A glutamine projects from a helix on the target, a putative pterin-4-alpha-carbinolamine dehydratase from Gammaproteobacteria, with hydrophobic residues to one side and glutamates to the other. Its side chain offers both a surface to lean on and an amide for hydrogen bonds. The binder is a nanobody, and numbering runs sequentially along each chain, not by an antibody scheme. All structures and outcomes here are computed: a prediction, not an assay, decides each verdict.

Target sequence: MMKLSEMTCEACQADAPQLTDEQLAEGLAQLSDWRCETIDDVQQLHRSFSFDDFAYAFIFVAQVAEIAMEHDHHPRILLEYGKVEVHWWTHKIKGLHQNDLVMAAKTDQLLDANE

Starting nanobody: QVQLVESGGGLVQAGGSLRLSCAASGRNLFFPLMGWFRQAQGKEREFVATIYWGGLGTYYTNSVKGRFTISRDDATNTVYLQMNSLKPEDTAIYYCAASRSFILYRFVRGESIDYWGQGTQVTVSS

Predicted starting complex, target first:
């Protein structure tokens, strides 16, 4: 089975179906630190990240922005001192698509060089 | 169109210090990450240290933490490596590297390096 972080985002049409409960559960099994939340009736993947200070948190935001631009799939990012919250969902379908699982995994991969 | 030129290498006794410099010249000299790799004879090139523009963050391989300090001067597009308490194991060719990517793990793995210097030899005698 290919890792989510190694997959690429696909073009998503406005009429694409949202992830089924089974597909979401399977994806979340690979993403233990992410939670599914419903905000304003839209399912989203959410994770909070902690850092030592505002500069390290800002750098993480820049890294997330970079992968978002690479894949033409953009998250909601909340930045505060020592903390970043990232939300992935697919705006065209107002819910979750496989691309959101892929981007969540790529977001986690950004931490691989941290020790 | 971008050149990285290292200087400051040489021969030093164990316990000594050296300061490496790397100046970038050319066009479009914004590099979120600049840093240093090294290659000892018979080994693969390995990551040493990197620093974000504006001094916003630094990262070091474990074997040099506490002994090496990376810094940069964004006005002159120059990155420095202060190497203290040098050991024979630090003997290597040191390469300057610059990346237009913000992604640390790609830099550390050498995957996102847009420009390499030609290298400067550091030799630490026992």
């Amino acid at each position: 089975m290919m890792k989510l972080s190694e997959m690429t985002c696909e073009a998503c049409q406005a009429d694409a179906p949202q992830l089924t409960d089974e597909q979401l559960a399977e994806g979340l099994a690979q993403l233990s630190d992410w939670r599914c939340e419903t905000i304003d009736d839209v399912q989203q993947l959410h994770r909070s990240f902690s850092f030592d200070d505002f500069a390290y948190a800002f750098i993480f935001v820049a890294q997330v922005a970079e992968i978002a631009m690479e894949h033409d799939h953009h998250p909601r990012i909340l930045l505060e001192y020592g903390k970043v919250e990232v939300h992935w969902w697919t705006h065209k379908i107002k819910g979750l698509h496989q691309n959101d699982l892929v981007m969540a995994a790529k977001t986690d991969q950004l931490l691989d060089a941290n020790e | 169109q971008v050149q990285l030129v290292e200087s400051g290498g040489g021969l030093v006794q164990a316990g000594g210090s050296l300061r490496l410099s790397c100046a970038a010249s050319g066009r479009n000299l914004f590099f979120p990450l600049m840093g240093w790799f090294r290659q000892a004879q018979g080994k693969e090139r390995e990551f040493v240290a990197t620093i974000y523009w504006g001094g916003l963050g630094t990262y070091y391989t474990n074997s040099v933490k506490g002994r090496f300090t990376i810094s940069r001067d964004d006005a002159t597009n120059t990155v420095y490596l202060q190497m203290n308490s040098l050991k024979p194991e630090d003997t290597a060719i040191y390469y300057c590297a610059a990346s237009r990517s913000f992604i640390l793990y790609r830099f550390v793995r050498g995957e996102s390096i847009d420009y390499w210097g030609q290298g400067t030899q550091v030799t630490v005698s026992s």

At the outset, the nanobody's CDR2 rests on target Ile59 through Tyr52 and Leu56. Its CDR3 crosses the central glutamine, Gln63, and neighboring Glu66, then reaches a second target helix at Gln109 and Leu110 and the tail beyond. Binder Arg106 and Arg109 form salt bridges with target Glu70 and Asp112, respectively. Each round alters the parent sequence, meaning the best design so far, and is judged against it.

The first round makes the change Ile103Thr in CDR3, and the design ranks far worse. The isoleucine lies against target Gln63, Glu66 and Leu110, spanning both helices, whereas the variant cannot be placed on the target with confidence. Threonine is also β-branched but is smaller and polar, so the site probably needs the missing hydrocarbon.

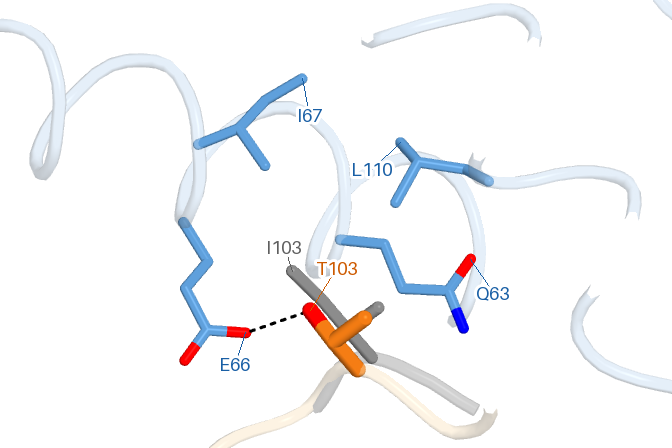
Ile103Thr beside target Gln63, Glu66, Ile67 and Leu110, with the old side chain gray, the new one orange and target residues blue. The close-ups each come from a single predicted structure, whose polar contacts are dashed; the text follows the consensus of the predictions, so the two can differ.

Tyr52Val/Tyr59Lys, in CDR2, is disfavored by the calculation. Binder Tyr52 covers target Ile59 and hydrogen-bonds to Gln63, while binder Tyr59 only grazes target Ala113 and Asn114. No reliable pose emerges. Losing Tyr52 is the likelier cause, although the changes are not separated.

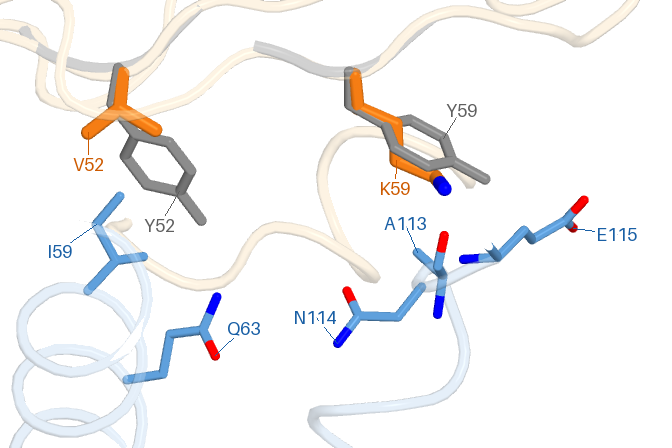
Tyr52Val/Tyr59Lys laid onto the parent's pose, near target Ile59, Gln63, Ala113 and Asn114.

With Tyr105Arg/Ile113Asn in CDR3, the nanobody is less likely to bind, by the model. Tyr105 hydrogen-bonds to target Gln109 and rests on it and Leu110; binder Ile113 has no lasting contact. The variant's placement is uncertain. Arginine may be a poor substitute for the ring, but either change could contribute.

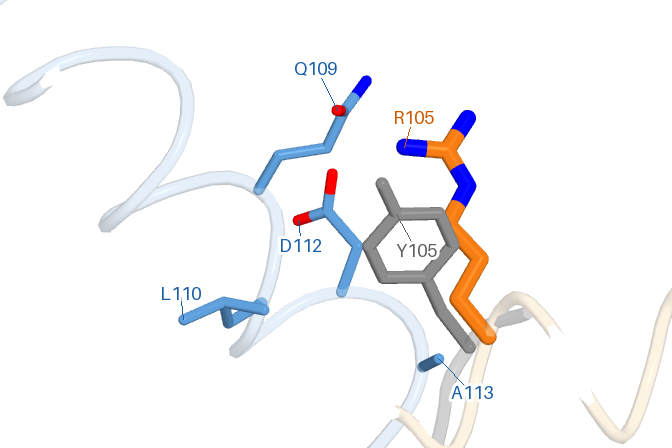
Tyr105Arg beside target Gln109, Leu110, Asp112 and Ala113.

Tyr105Asn alone ranks worse. Asparagine touches target Ala113 but gives up the contacts with Gln109 and Leu110. Binder Arg106 gains a salt bridge to target Glu66, while binder Arg109 loses its bridge to Asp112. A short amide apparently cannot cover the helix as the ring does.

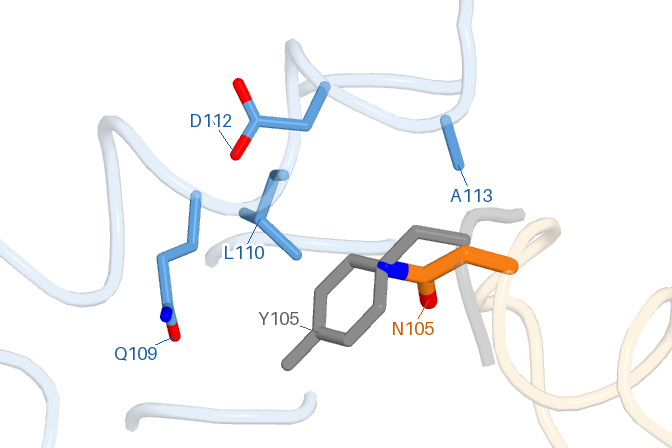
Tyr105Asn beside target Gln109, Leu110 and Ala113.

The calculation next takes Tyr105Glu/Glu111Leu and disfavors it. Binder Glu111 has no steady partner, and the variant finds no dependable position. Glutamate at 105 would remove the ring and bring negative charge near target Asp112, a plausible though unisolated cause.

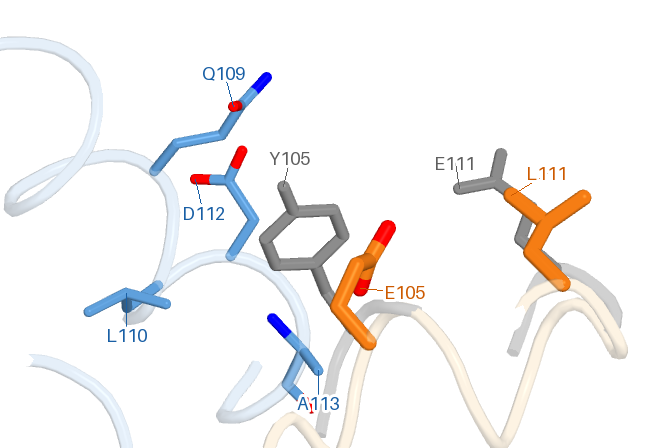
Tyr105Glu/Glu111Leu, with target Gln109, Leu110 and Asp112.

Ile103Leu ranks worse. The contacts with target Gln63, Glu66 and Leu110 give way to an uncertain pose, even though leucine matches isoleucine in size and hydrophobicity. Taken with the threonine result, this suggests that shape matters here as well as nonpolar bulk.

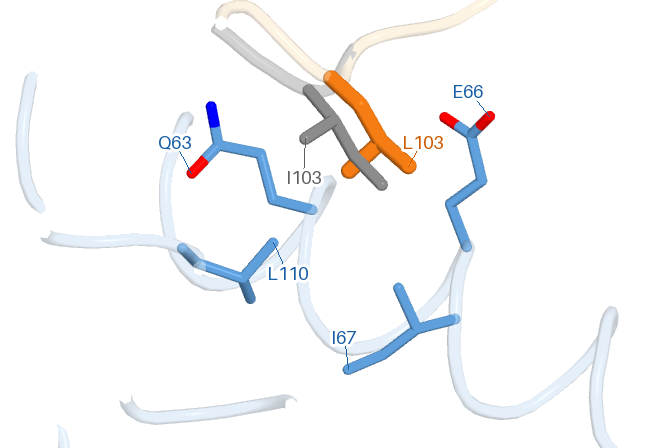
Ile103Leu beside target Gln63, Glu66, Ile67 and Leu110.

Leu104Ala/Tyr105Glu leaves the design less likely to bind, by the model. The pair removes the side chains that meet target Ala113, Gln109 and Leu110, and no trustworthy complex is predicted. Since glutamate at 105 has already appeared in a disfavored pair, the cost of the alanine is unknown.

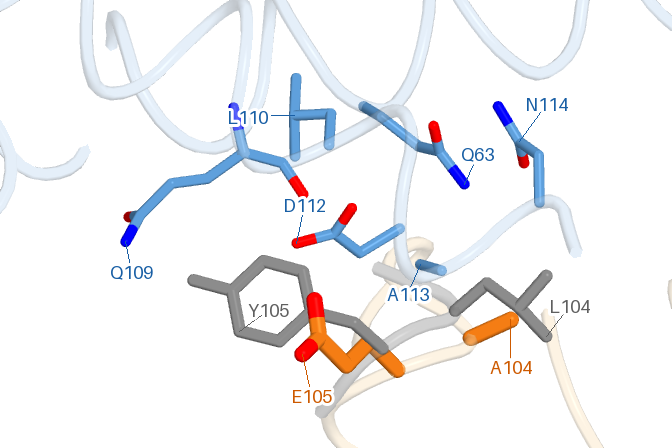
Leu104Ala/Tyr105Glu near target Gln109, Leu110 and Ala113.

Leu56Glu, in CDR2, ranks about level with the parent sequence. Leucine's contact with target Ile59 is exchanged for a carboxylate close to the like charge of target Asp53. The contacts do not explain why this costs so little. The starting sequence remains the parent.

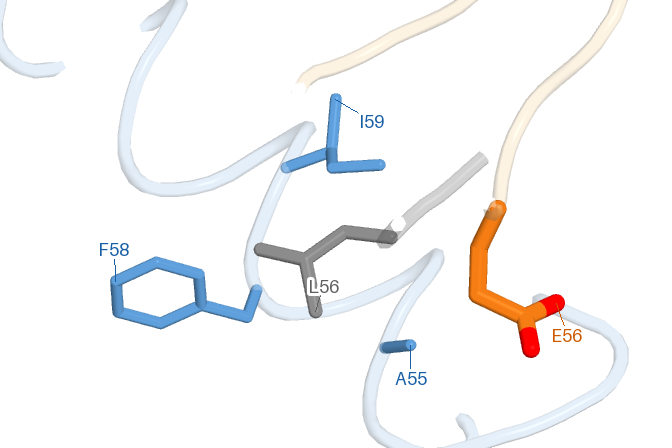
Leu56Glu beside target Ala55, Phe58 and Ile59.

Arg109Lys in CDR3 makes no clear difference to the ranking and is not kept. Lysine preserves the charge but not the salt bridge to target Asp112, which suggests that this bridge contributes little.

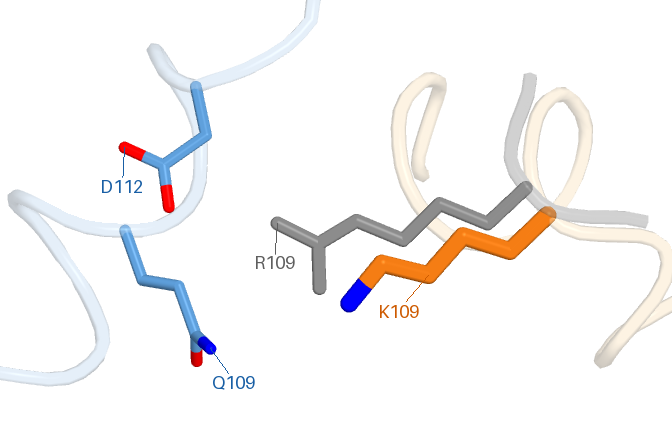
Binder Arg109Lys near target Gln109 and Asp112.

Asn28Asp/Leu56Trp is favored by the calculation and becomes the parent sequence. Position 28, in CDR1, makes no steady contact before or after. At binder position 56, leucine's contact with target Ile59 gives way to tryptophan against Ala55, and later models of this design extend the ring over Phe58 and Ile59. A broad indole suits such a hydrophobic patch, but the gain belongs to the pair.

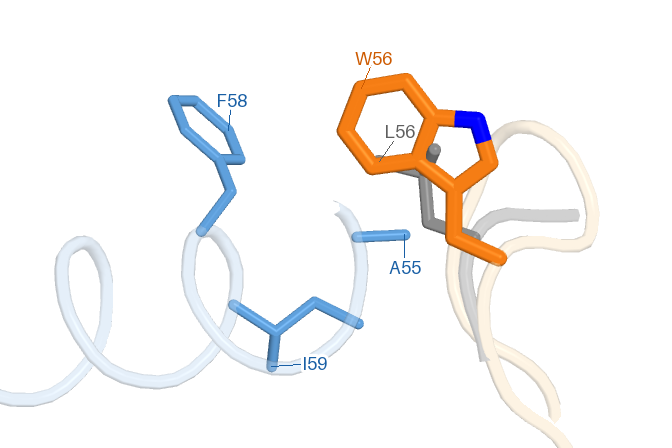
Leu56Trp beside target Ala55, Phe58 and Ile59.

Tyr105Asn, tried on this new parent, again ranks worse. Asparagine now hydrogen-bonds to the backbone of target Gln109 and touches Ala113, and binder Arg106 again gains a bridge to Glu66. These gains seem not to repay the lost ring contact with Gln109 and Leu110.

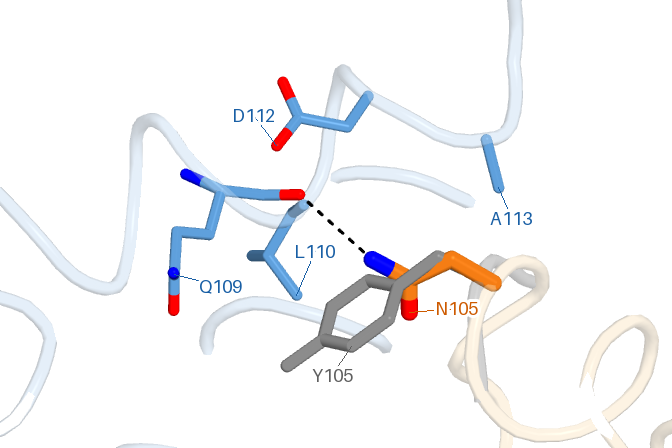
Tyr105Asn in the Trp56 design, beside target Gln109, Leu110 and Ala113.

Phe102Trp in CDR3 makes the nanobody more likely to bind, by the model, and is carried forward. Both rings lie on target Ala62 and Gln63, with the same backbone hydrogen bonds to Gln63 and Glu66, and binder Trp53 actually loses contact with target Phe58. The contacts alone do not explain the gain; the larger ring may simply cover the helix more fully.

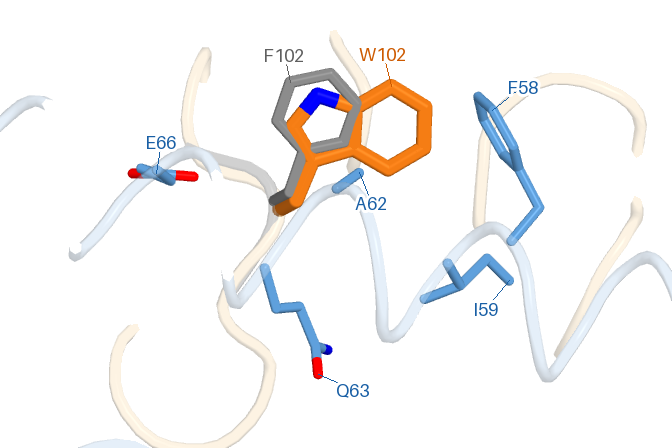
Phe102Trp beside target Ile59, Ala62, Gln63 and Glu66.

Trp102Phe/Ile113Asn is disfavored. Position 102 keeps its partners, and binder position 113 has no steady contact in either form. The result agrees with a preference for tryptophan, though the asparagine could also affect the loop.

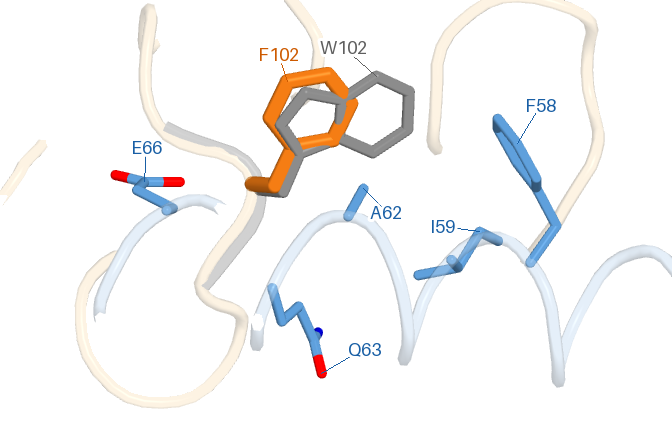
Trp102Phe beside target Ile59, Ala62, Gln63 and Glu66.

With Tyr52Asp, the design ranks far worse. Aspartate scarcely reaches target Ile59 and loses the hydrogen bond to Gln63. Binder Trp102 picks up contact with Ile59, but Trp56 loses target Phe58 and Ile103 loses target Gln63. The tyrosine ring thus appears both to cover a nonpolar side chain and to support the neighboring contacts.

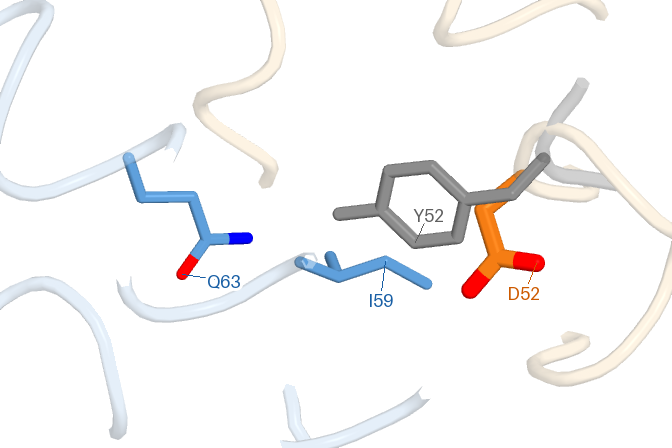
Tyr52Asp beside target Ile59 and Gln63.

The calculation treats Val108Arg in CDR3 as roughly neutral, so the parent stands. Valine only brushes target Ala113, whereas arginine hydrogen-bonds to its backbone. At the edge of the interface, such a bond may do little more than replace one to water.

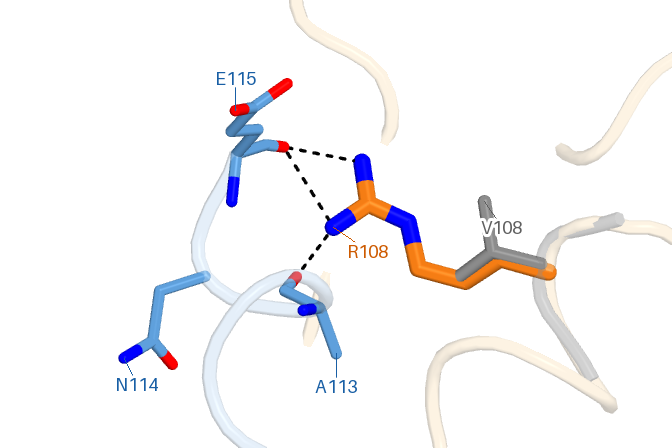
Val108Arg near target Ala113, Asn114 and Glu115.

Trp56Leu/Asp114Gln is less likely to bind, by the model. Leucine still meets target Phe58 and Ile59 but no longer Ala55, and binder Trp102 gains contact with Phe58. Binder position 114 has no regular partner either way. Because Asp28 is retained, the result points toward Trp56 as the source of the earlier gain, without isolating it.

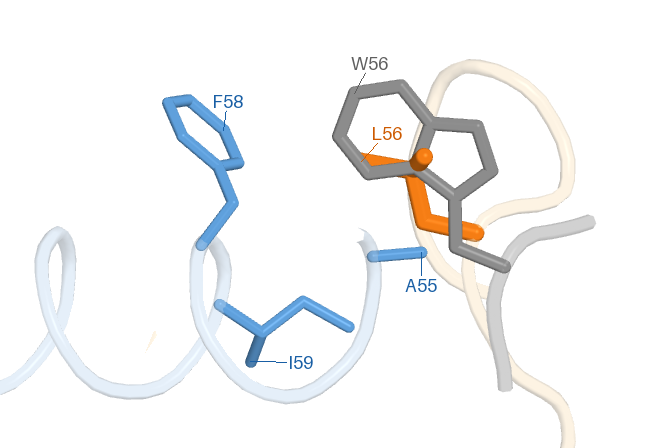
Trp56Leu beside target Ala55, Phe58 and Ile59.

Leu104Tyr ranks worse. Where leucine touches only target Ala113, tyrosine lies against Ala113 and Asn114 and hydrogen-bonds to their backbone. However, binder Tyr105 gains contact with Ala113 while losing both its packing and its hydrogen bond at target Gln109. The added bulk seems to buy contacts with the tail at the expense of better ones on the helix.

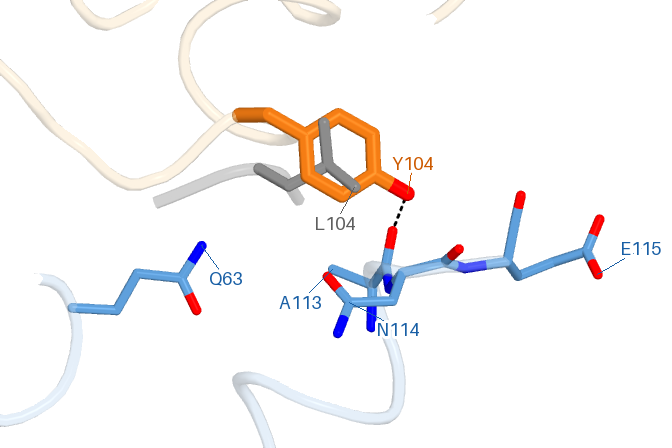
Leu104Tyr near target Gln63, Ala113, Asn114 and Glu115.

Gly57Ala, in CDR2, is favored by the calculation and is kept. Glycine hardly meets target Tyr56, whereas alanine's methyl group rests against it. Target Gln63 also changes partners, losing hydrogen bonds to binder Tyr52 and the Trp102 backbone and gaining one to the Leu104 backbone. The methyl probably fills a small gap, and may also stiffen the loop.

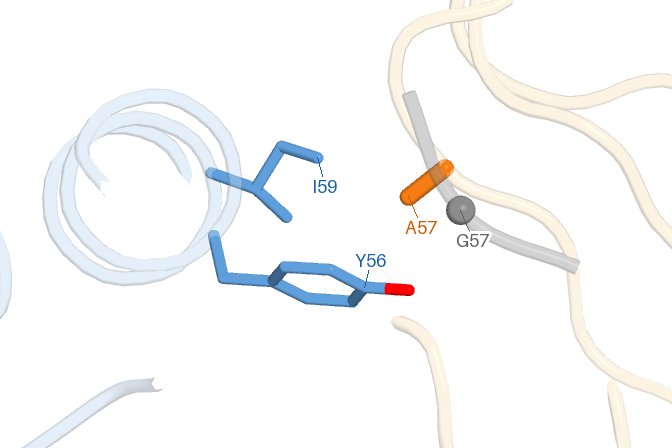
Gly57Ala beside target Tyr56 and Ile59.

The best design is therefore Asn28Asp/Leu56Trp/Gly57Ala/Phe102Trp. It ranks far better than the start, and its interface is predicted with confidence.

Final nanobody: QVQLVESGGGLVQAGGSLRLSCAASGRDLFFPLMGWFRQAQGKEREFVATIYWGGWATYYTNSVKGRFTISRDDATNTVYLQMNSLKPEDTAIYYCAASRSWILYRFVRGESIDYWGQGTQVTVSS

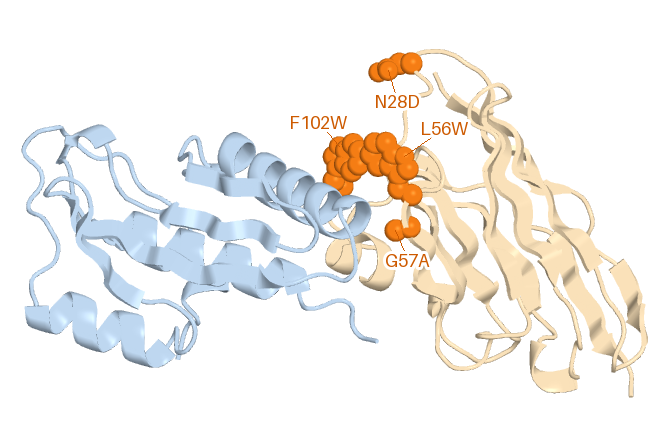
The whole final complex, with the target pale blue, the nanobody pale orange and side chains that differ from the start as orange spheres.

For this target, the predictions favor close hydrophobic cover of two helices. In CDR2, they favor tyrosine at 52 over target Ile59, alanine at 57 against target Tyr56 and, less certainly, tryptophan at 56 across target Ala55, Phe58 and Ile59. In CDR3, they favor tryptophan at 102 on target Ala62 and Gln63, isoleucine at 103 between the helices, leucine over tyrosine at 104, and tyrosine at 105 on target Gln109 and Leu110. Binder Ser101 and Arg106 keep their polar links to target Glu66 and Glu70, but neither is varied, so their worth is untested.

The changes to avoid, by the same predictions, are shrinking or charging the rings at 52 and 105, reshaping Ile103 even conservatively, and crowding Tyr105 with a bulky neighbor. Polar contacts from binder positions 108 and 109 to the target's tail make little computed difference.